Designing a minibinder against Variovorax glutathione peroxidase

How does a small protein hold on to a surface where greasy and charged side chains lie side by side? That was the problem posed by this site on glutathione peroxidase from Variovorax. Its strands and loops mixed leucines, which tend to avoid water, with lysines and arginines, whose charges are costly to take out of it.

The target sequence was: MTEETTRPPLPDHLSTDARSPHHVAAVFEFPIGIRFNGKERLDVEEYCISEGWIKVPAGKAVDRKGYPLLLKLKGTVEAYYR

The starting binder, 73 residues long, was: SRKRKKVTVKVPRINPRQEELIREILALMAEADIEIEVEIEASPDVSDEAVEKALKEAKKIIEEIAREAEKKQ

Co-folded model of the target and the binder:
Amino acid sequence: MTEETTRPPLPDHLSTDARSPHHVAAVFEFPIGIRFNGKERLDVEEYCISEGWIKVPAGKAVDRKGYPLLLKLKGTVEAYYR
Amino acid sequence: SRKRKKVTVKVPRINPRQEELIREILALMAEADIEIEVEIEASPDVSDEAVEKALKEAKKIIEEIAREAEKKQ
Repeated sequence: MTEETTRPPLPDHLSTDARSPHHVAAVFEFPIGIRFNGKERLDVEEYCISEGWIKVPAGKAVDRKGYPLLLKLKGTVEAYYR
Repeated sequence: SRKRKKVTVKVPRINPRQEELIREILALMAEADIEIEVEIEASPDVSDEAVEKALKEAKKIIEEIAREAEKKQ
């Protein structure tokens, strides 16, 4: 339990990539859970609740520059602090 | 709401192996009545092999979702 008392609300759109404009470092100080179509997933790198999608790594697939290929899966998204 | 089943690959061209994988994913979604859209995000210079790996991973994810949907019944 933090004595500073403020966990920011989880944003509608959040990315784990520090280069993304949707990266919000403050929320990553706390464990975050994501459910997609009612099932928790541990591999989510980005989500948007209002648009209804998550992005997950496509296994170990990478492009020619070494960046991971991502799969964008459209469905129902929930985000919560654990 | 209306169900949608879609697979999108943002590359200049789709080769026959990739097209076959896409058809397999769509068939799985149709058989299990899964409403999911799948999109592969990659740079334009991505290799065919990397796209095929990504499609195979997408297929695995759809298979897992189909199994979970049956168990929740």

All structures and outcomes here came from comparing computed models, with nothing measured. At each step, replacements were made in the best design so far, which we will call the baseline.

At the outset, the binder's second strand made backbone hydrogen bonds to target L70, K72 and K74. The following loop reached target D63, R64 and L69, and the binder's second helix lay across target L69 and L71, extending to K39.

In the first step, E35Y and A42W, placed in the starting binder, seemed highly unfavorable to predicted binding. Binder E35 had only grazed target K74, while A42 had rested on target L69. The variant could not be placed reliably. Tryptophan may have been too large for the alanine's space, but there were no new contacts to confirm it.

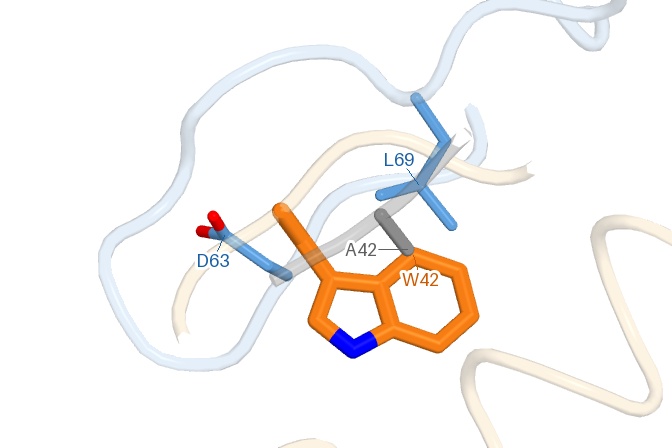
Binder A42W is shown near target D63 and L69, with the old side chain gray, the new one orange and target residues blue. Dashes in these pictures mark polar contacts in a single prediction; the discussion ignores those that don't recur across predictions.

Next, the I36V and E41L variant was predicted to bind more strongly than the baseline. Binder position 36 stayed at the fringe of the interface. Further along the strand, leucine gave up glutamate's salt bridge to target K55, kept the backbone bond to L70, and lay against K55, L70 and K72. Lysine has a long hydrocarbon stem, so this charged patch plausibly offered a good nonpolar surface. Both replacements were kept.

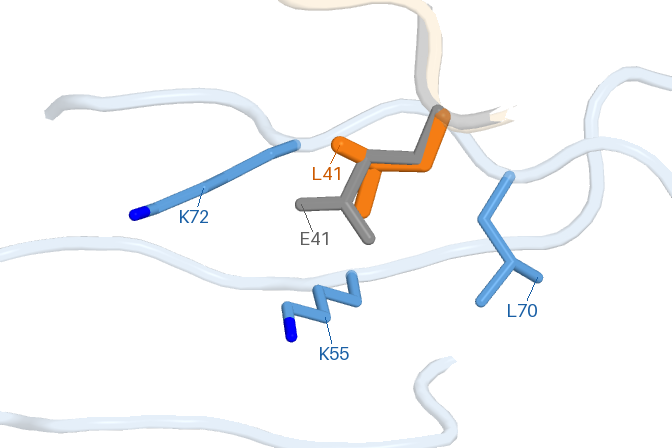
Binder E41L is shown with target K55, L70 and K72.

Consider D45S with E64R, which greatly worsened modelled binding. In the binder's loop, D45 had hydrogen bonded through its backbone to target R64, and on the helix, E64 had formed salt bridges with target K39 and R41. No dependable arrangement emerged afterward. An arginine facing those two positive residues could have been repelled, though the serine may also have mattered.

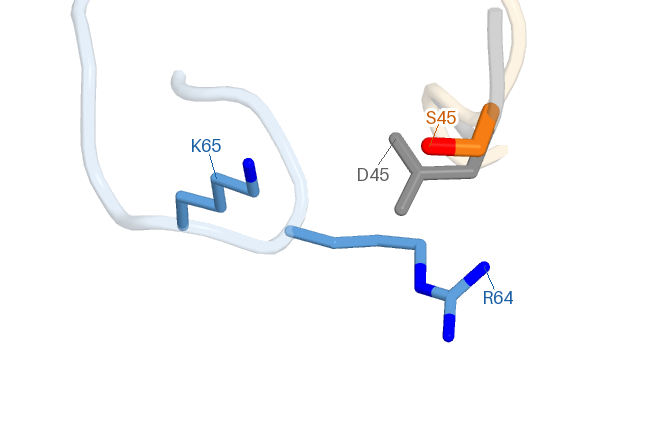
Binder D45S is shown with target R64 and K65.

V38D and K72Q in the binder strongly disfavored predicted binding. Strand residue V38 had leaned on target L73, whereas aspartate found no lasting partner. The binder shifted, gaining loop contacts with target R64 and K65 but losing backbone bonds to target K72 and K74. Binder Q72 merely brushed target N37, so the likelier cause was the charge placed against a leucine.

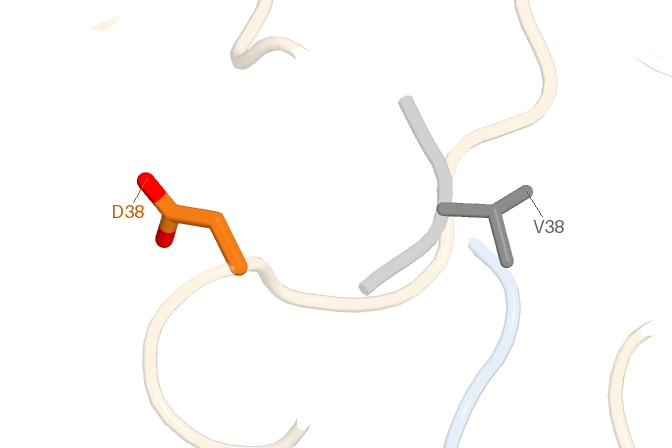
Binder V38D is shown with the old binder overlaid on the new pose and no target residue near enough to draw.

L41Q and E64I, introduced into the baseline, appeared very unfavorable to computed binding. Glutamine preserved the backbone bond to target L70 but none of leucine's packing. Isoleucine abandoned the salt bridges to target K39 and R41, and binder I61 also came away from target L73. Strand and helix had both lost contacts, and either loss could have been responsible.

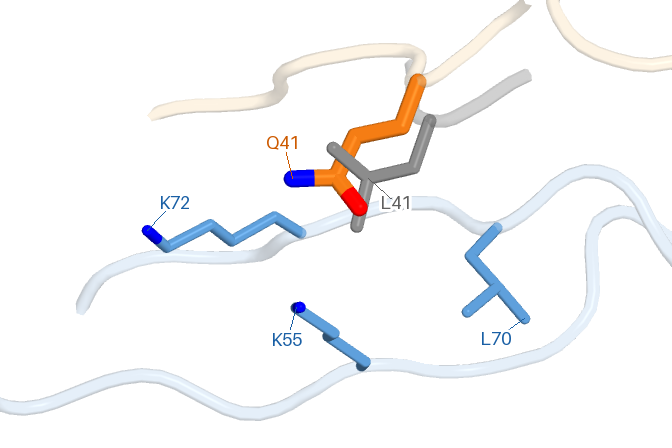
Binder L41Q is shown with target K55, L70 and K72.

The variant carrying E57H and K72R was expected to bind more tightly than the baseline. On the binder's helix, histidine still covered target A58 and G59, though no longer L71. Binder position 72 had no stable contact before or after, while binder V36 now settled against target F36. These small changes did not clearly explain the gain. Both replacements entered the baseline.

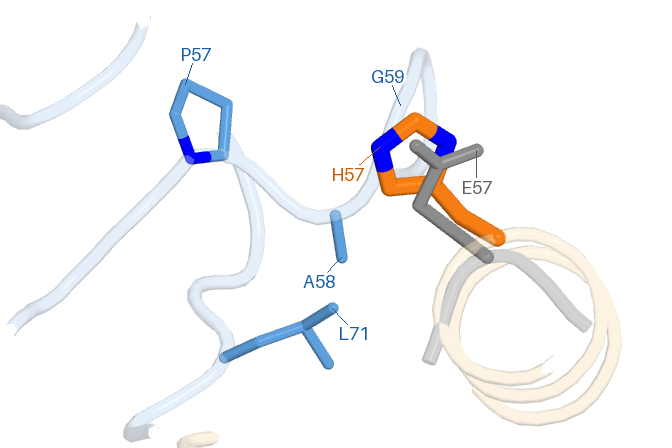
Binder E57H is shown with target P57, A58, G59 and L71.

Now take L41E with V51Y, which sharply weakened predicted binding. Glutamate recovered its salt bridge to target K55 at the expense of packing against L70 and K72, suggesting again that nonpolar coverage was worth more here. The helix tyrosine, like the valine before it, hardly reached target L69. Binder D45 also lost its hydrogen bond to target R64, and binder A50 left target L69.

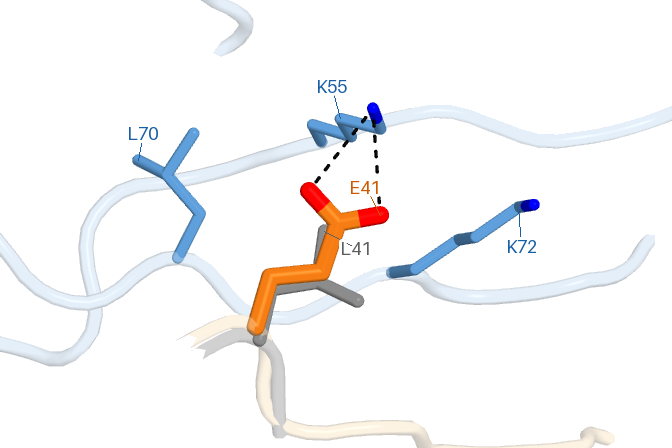
Binder L41E is shown with target K55, L70 and K72.

E35F and L41D, both within the binding strand, heavily disfavored binding in the model. Phenylalanine only skimmed target N37 and K74. Aspartate, short and charged, lost leucine's packing and even the backbone bond to target L70, making it the more probable cause. Binder E39 gained contact with target K72, but binder A42 and A50 both lifted off target L69.

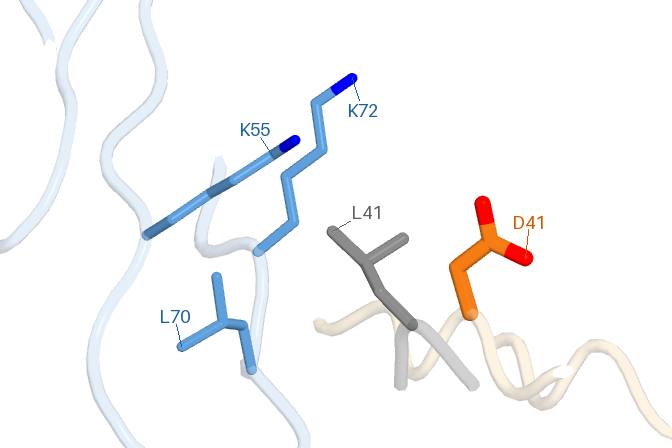
Binder L41D is shown with target K55, L70 and K72.

E39M and A54S, added to the baseline, seemed markedly unfavorable to predicted binding. Methionine retained the strand's backbone bond to target K72. On the helix, serine stayed in the same light contact with target A58, A61, L69 and L71, while binder K53 lost its hold on target A61. A hydroxyl may have been unwelcome in that nonpolar neighborhood, but the contacts left so large a drop unexplained.

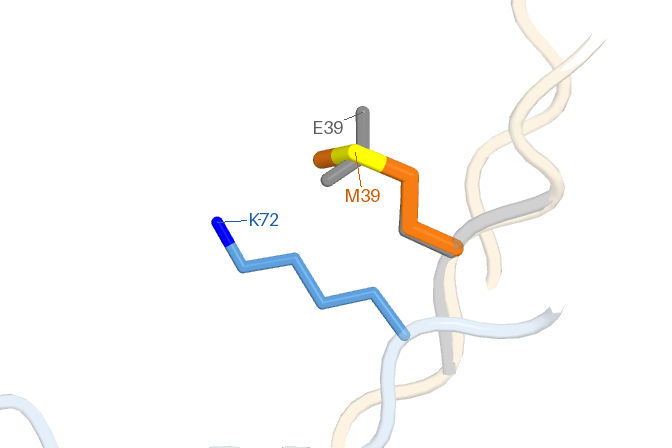
Binder E39M is shown with target K72.

The D45Y, A50T and I61V variant was predicted to bind less strongly than the baseline. Threonine added target A61 to the L69 contact that alanine had made, although binder K53 withdrew from that same A61. Tyrosine lost the loop's hydrogen bond to target R64, and the shorter valine scarcely reached target L73. Those losses apparently outweighed whatever threonine offered.

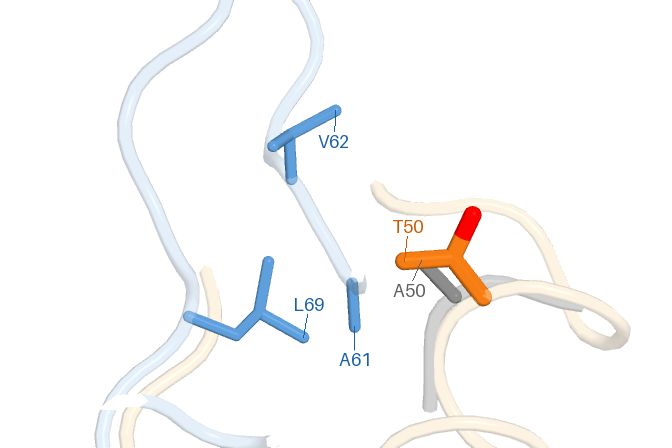
Binder A50T is shown with target A61, V62 and L69.

Consider next A42W with V46E, which made computed binding much worse. Both original loop residues had nestled against target L69. Tryptophan, despite its size, now made only glancing contact there. Glutamate still reached that leucine but brought its negative charge close to target D63, and binder A50 lost its L69 contact. Bulk and repulsion may together have unseated this region.

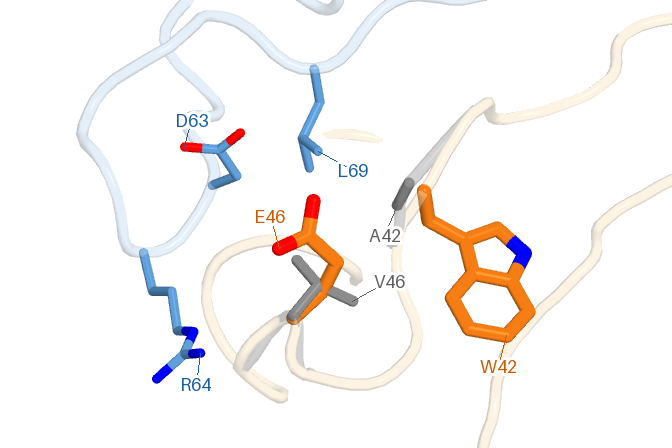
Binder V46E and A42W are shown with target D63, R64 and L69.

E19R and V46A in the binder favored predicted binding. Position 19, on the first helix, had no persistent target contact in either form. In the loop, alanine surrendered valine's packing against target L69 and just brushed D63. A smaller residue might have eased the loop's fit, but no new interaction accounted for the improvement. Both replacements were carried forward.

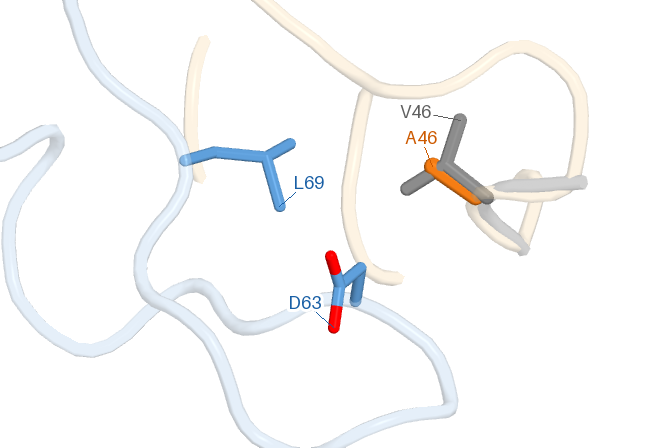
Binder V46A is shown with target D63 and L69.

L41F and E68K, placed in this baseline, looked strongly unfavorable to modelled binding. Phenylalanine kept the backbone bond and lay against target L70 and K72, but missed K55. On the helix, lysine still touched target K39, with a like charge where there had been a salt bridge. Binder D45 gained a salt bridge to target K65, apparently too little to compensate. The effects of the ring and the charge reversal could not be separated.

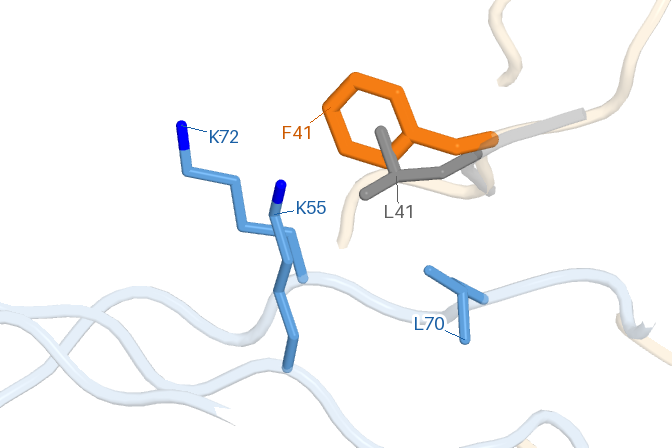
Binder L41F is shown with target K55, L70 and K72.

The K10G, I40V and V51I variant was computed to bind more strongly than the baseline. Binder position 10 remained out of steady contact, valine sat on target L71 as isoleucine had, and binder position 51 still only grazed target L69. The visible gain came at binder D45, which now pressed against target D63 and K65 and formed a bond between its backbone and that of target R64. Subtle repacking may have let the loop settle closer. All three replacements were retained.

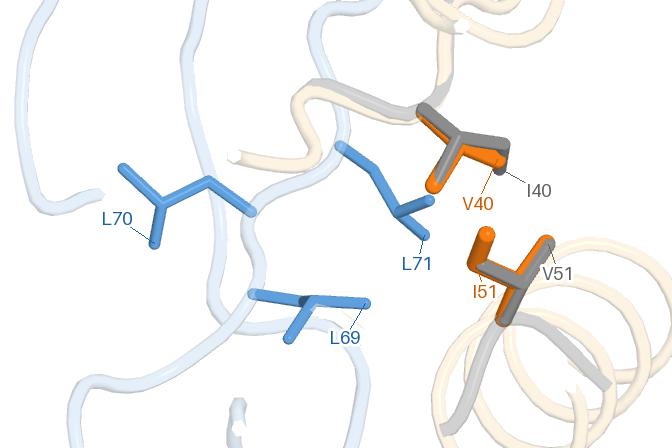
Binder I40V and V51I are shown with target L69, L70 and L71.

Then came V40M, H57N and I61L, which together greatly reduced predicted binding. Methionine stayed on target L71, asparagine added a hydrogen bond to the backbone of target A58, and leucine made firmer contact with target L73. Binder E37 even gained a salt bridge to target K74. Against all this, binder A50 parted from target L69. The contacts gave no convincing account of the decline.

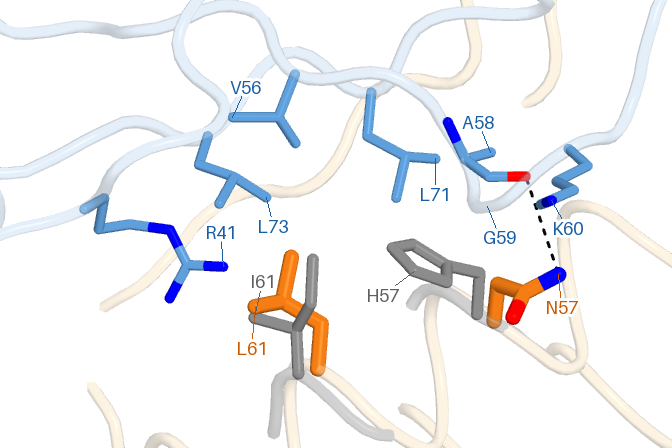
Binder H57N and I61L are shown with target R41, V56, A58, G59, K60, L71 and L73.

R2N and R4N, near the binder's amino terminus, had a roughly neutral influence on predicted binding. Neither position engaged the target consistently as arginine or asparagine, which probably explained the indifference. Binder E64 lost its salt bridge to target R41 without evident cost. The baseline stayed as it was.

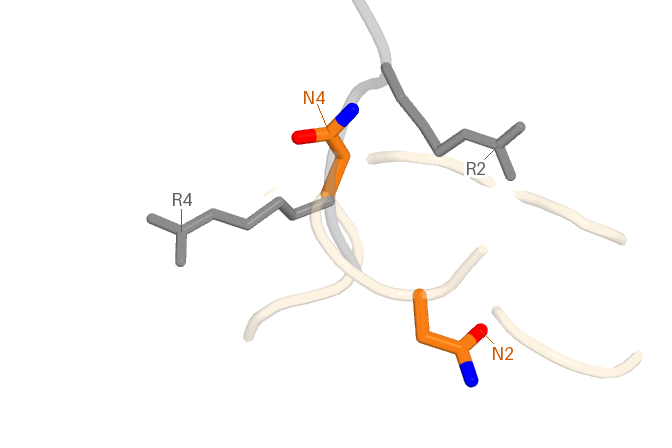
Binder R2N and R4N are shown with the old binder overlaid on the new pose and no target residue near enough to draw.

The best design therefore carried K10G, E19R, I36V, I40V, E41L, V46A, V51I, E57H and K72R. It had a confidently modelled interface and was predicted to bind far better than the starting binder.

Its sequence was: SRKRKKVTVGVPRINPRQRELIREILALMAEADIEVEVEVLASPDASDEAIEKALKHAKKIIEEIAREAEKRQ

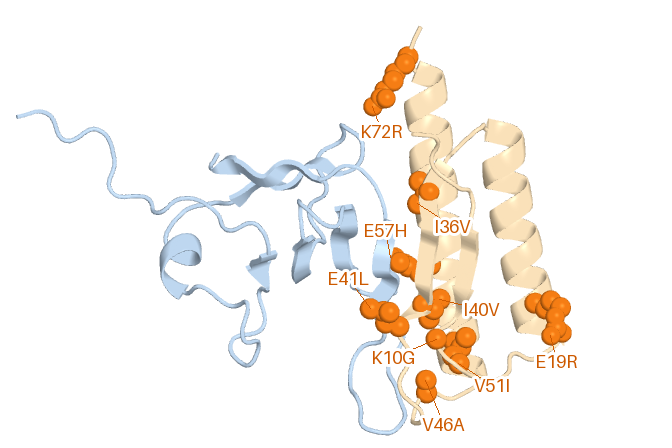
The whole final complex is shown with the target pale blue, the binder pale orange and side chains that differ from the start as orange spheres.

So what did this target want? Because replacements always came in groups, the preferences at single positions remained inferences. Above all, the predictions favored a binder strand whose backbone at 37, 39 and 41 paired with target K74, K72 and L70. They favored modest aliphatic side chains along it: valines at 36, 38 and 40 against target F36, L73 and L71, and leucine at 41 across target K55, L70 and K72.

In the binder's loop, they favored alanines at 42 and 46, with aspartate at 45 beside target R64 and K65. On the helix, the preferred design set alanines 50, 54 and 58 against target L69 and L71, histidine 57 over target A58 and G59, and glutamates 64 and 68 toward target R41 and K39.

The choices to avoid, as far as the predictions went, were an acidic residue at binder 38 or 46, a polar or aromatic one at 41, tryptophan at 42, and removal of the negative charge at 45, 64 or 68. Designs in which binder A50 left target L69 also consistently fared poorly, even when they gained contacts elsewhere.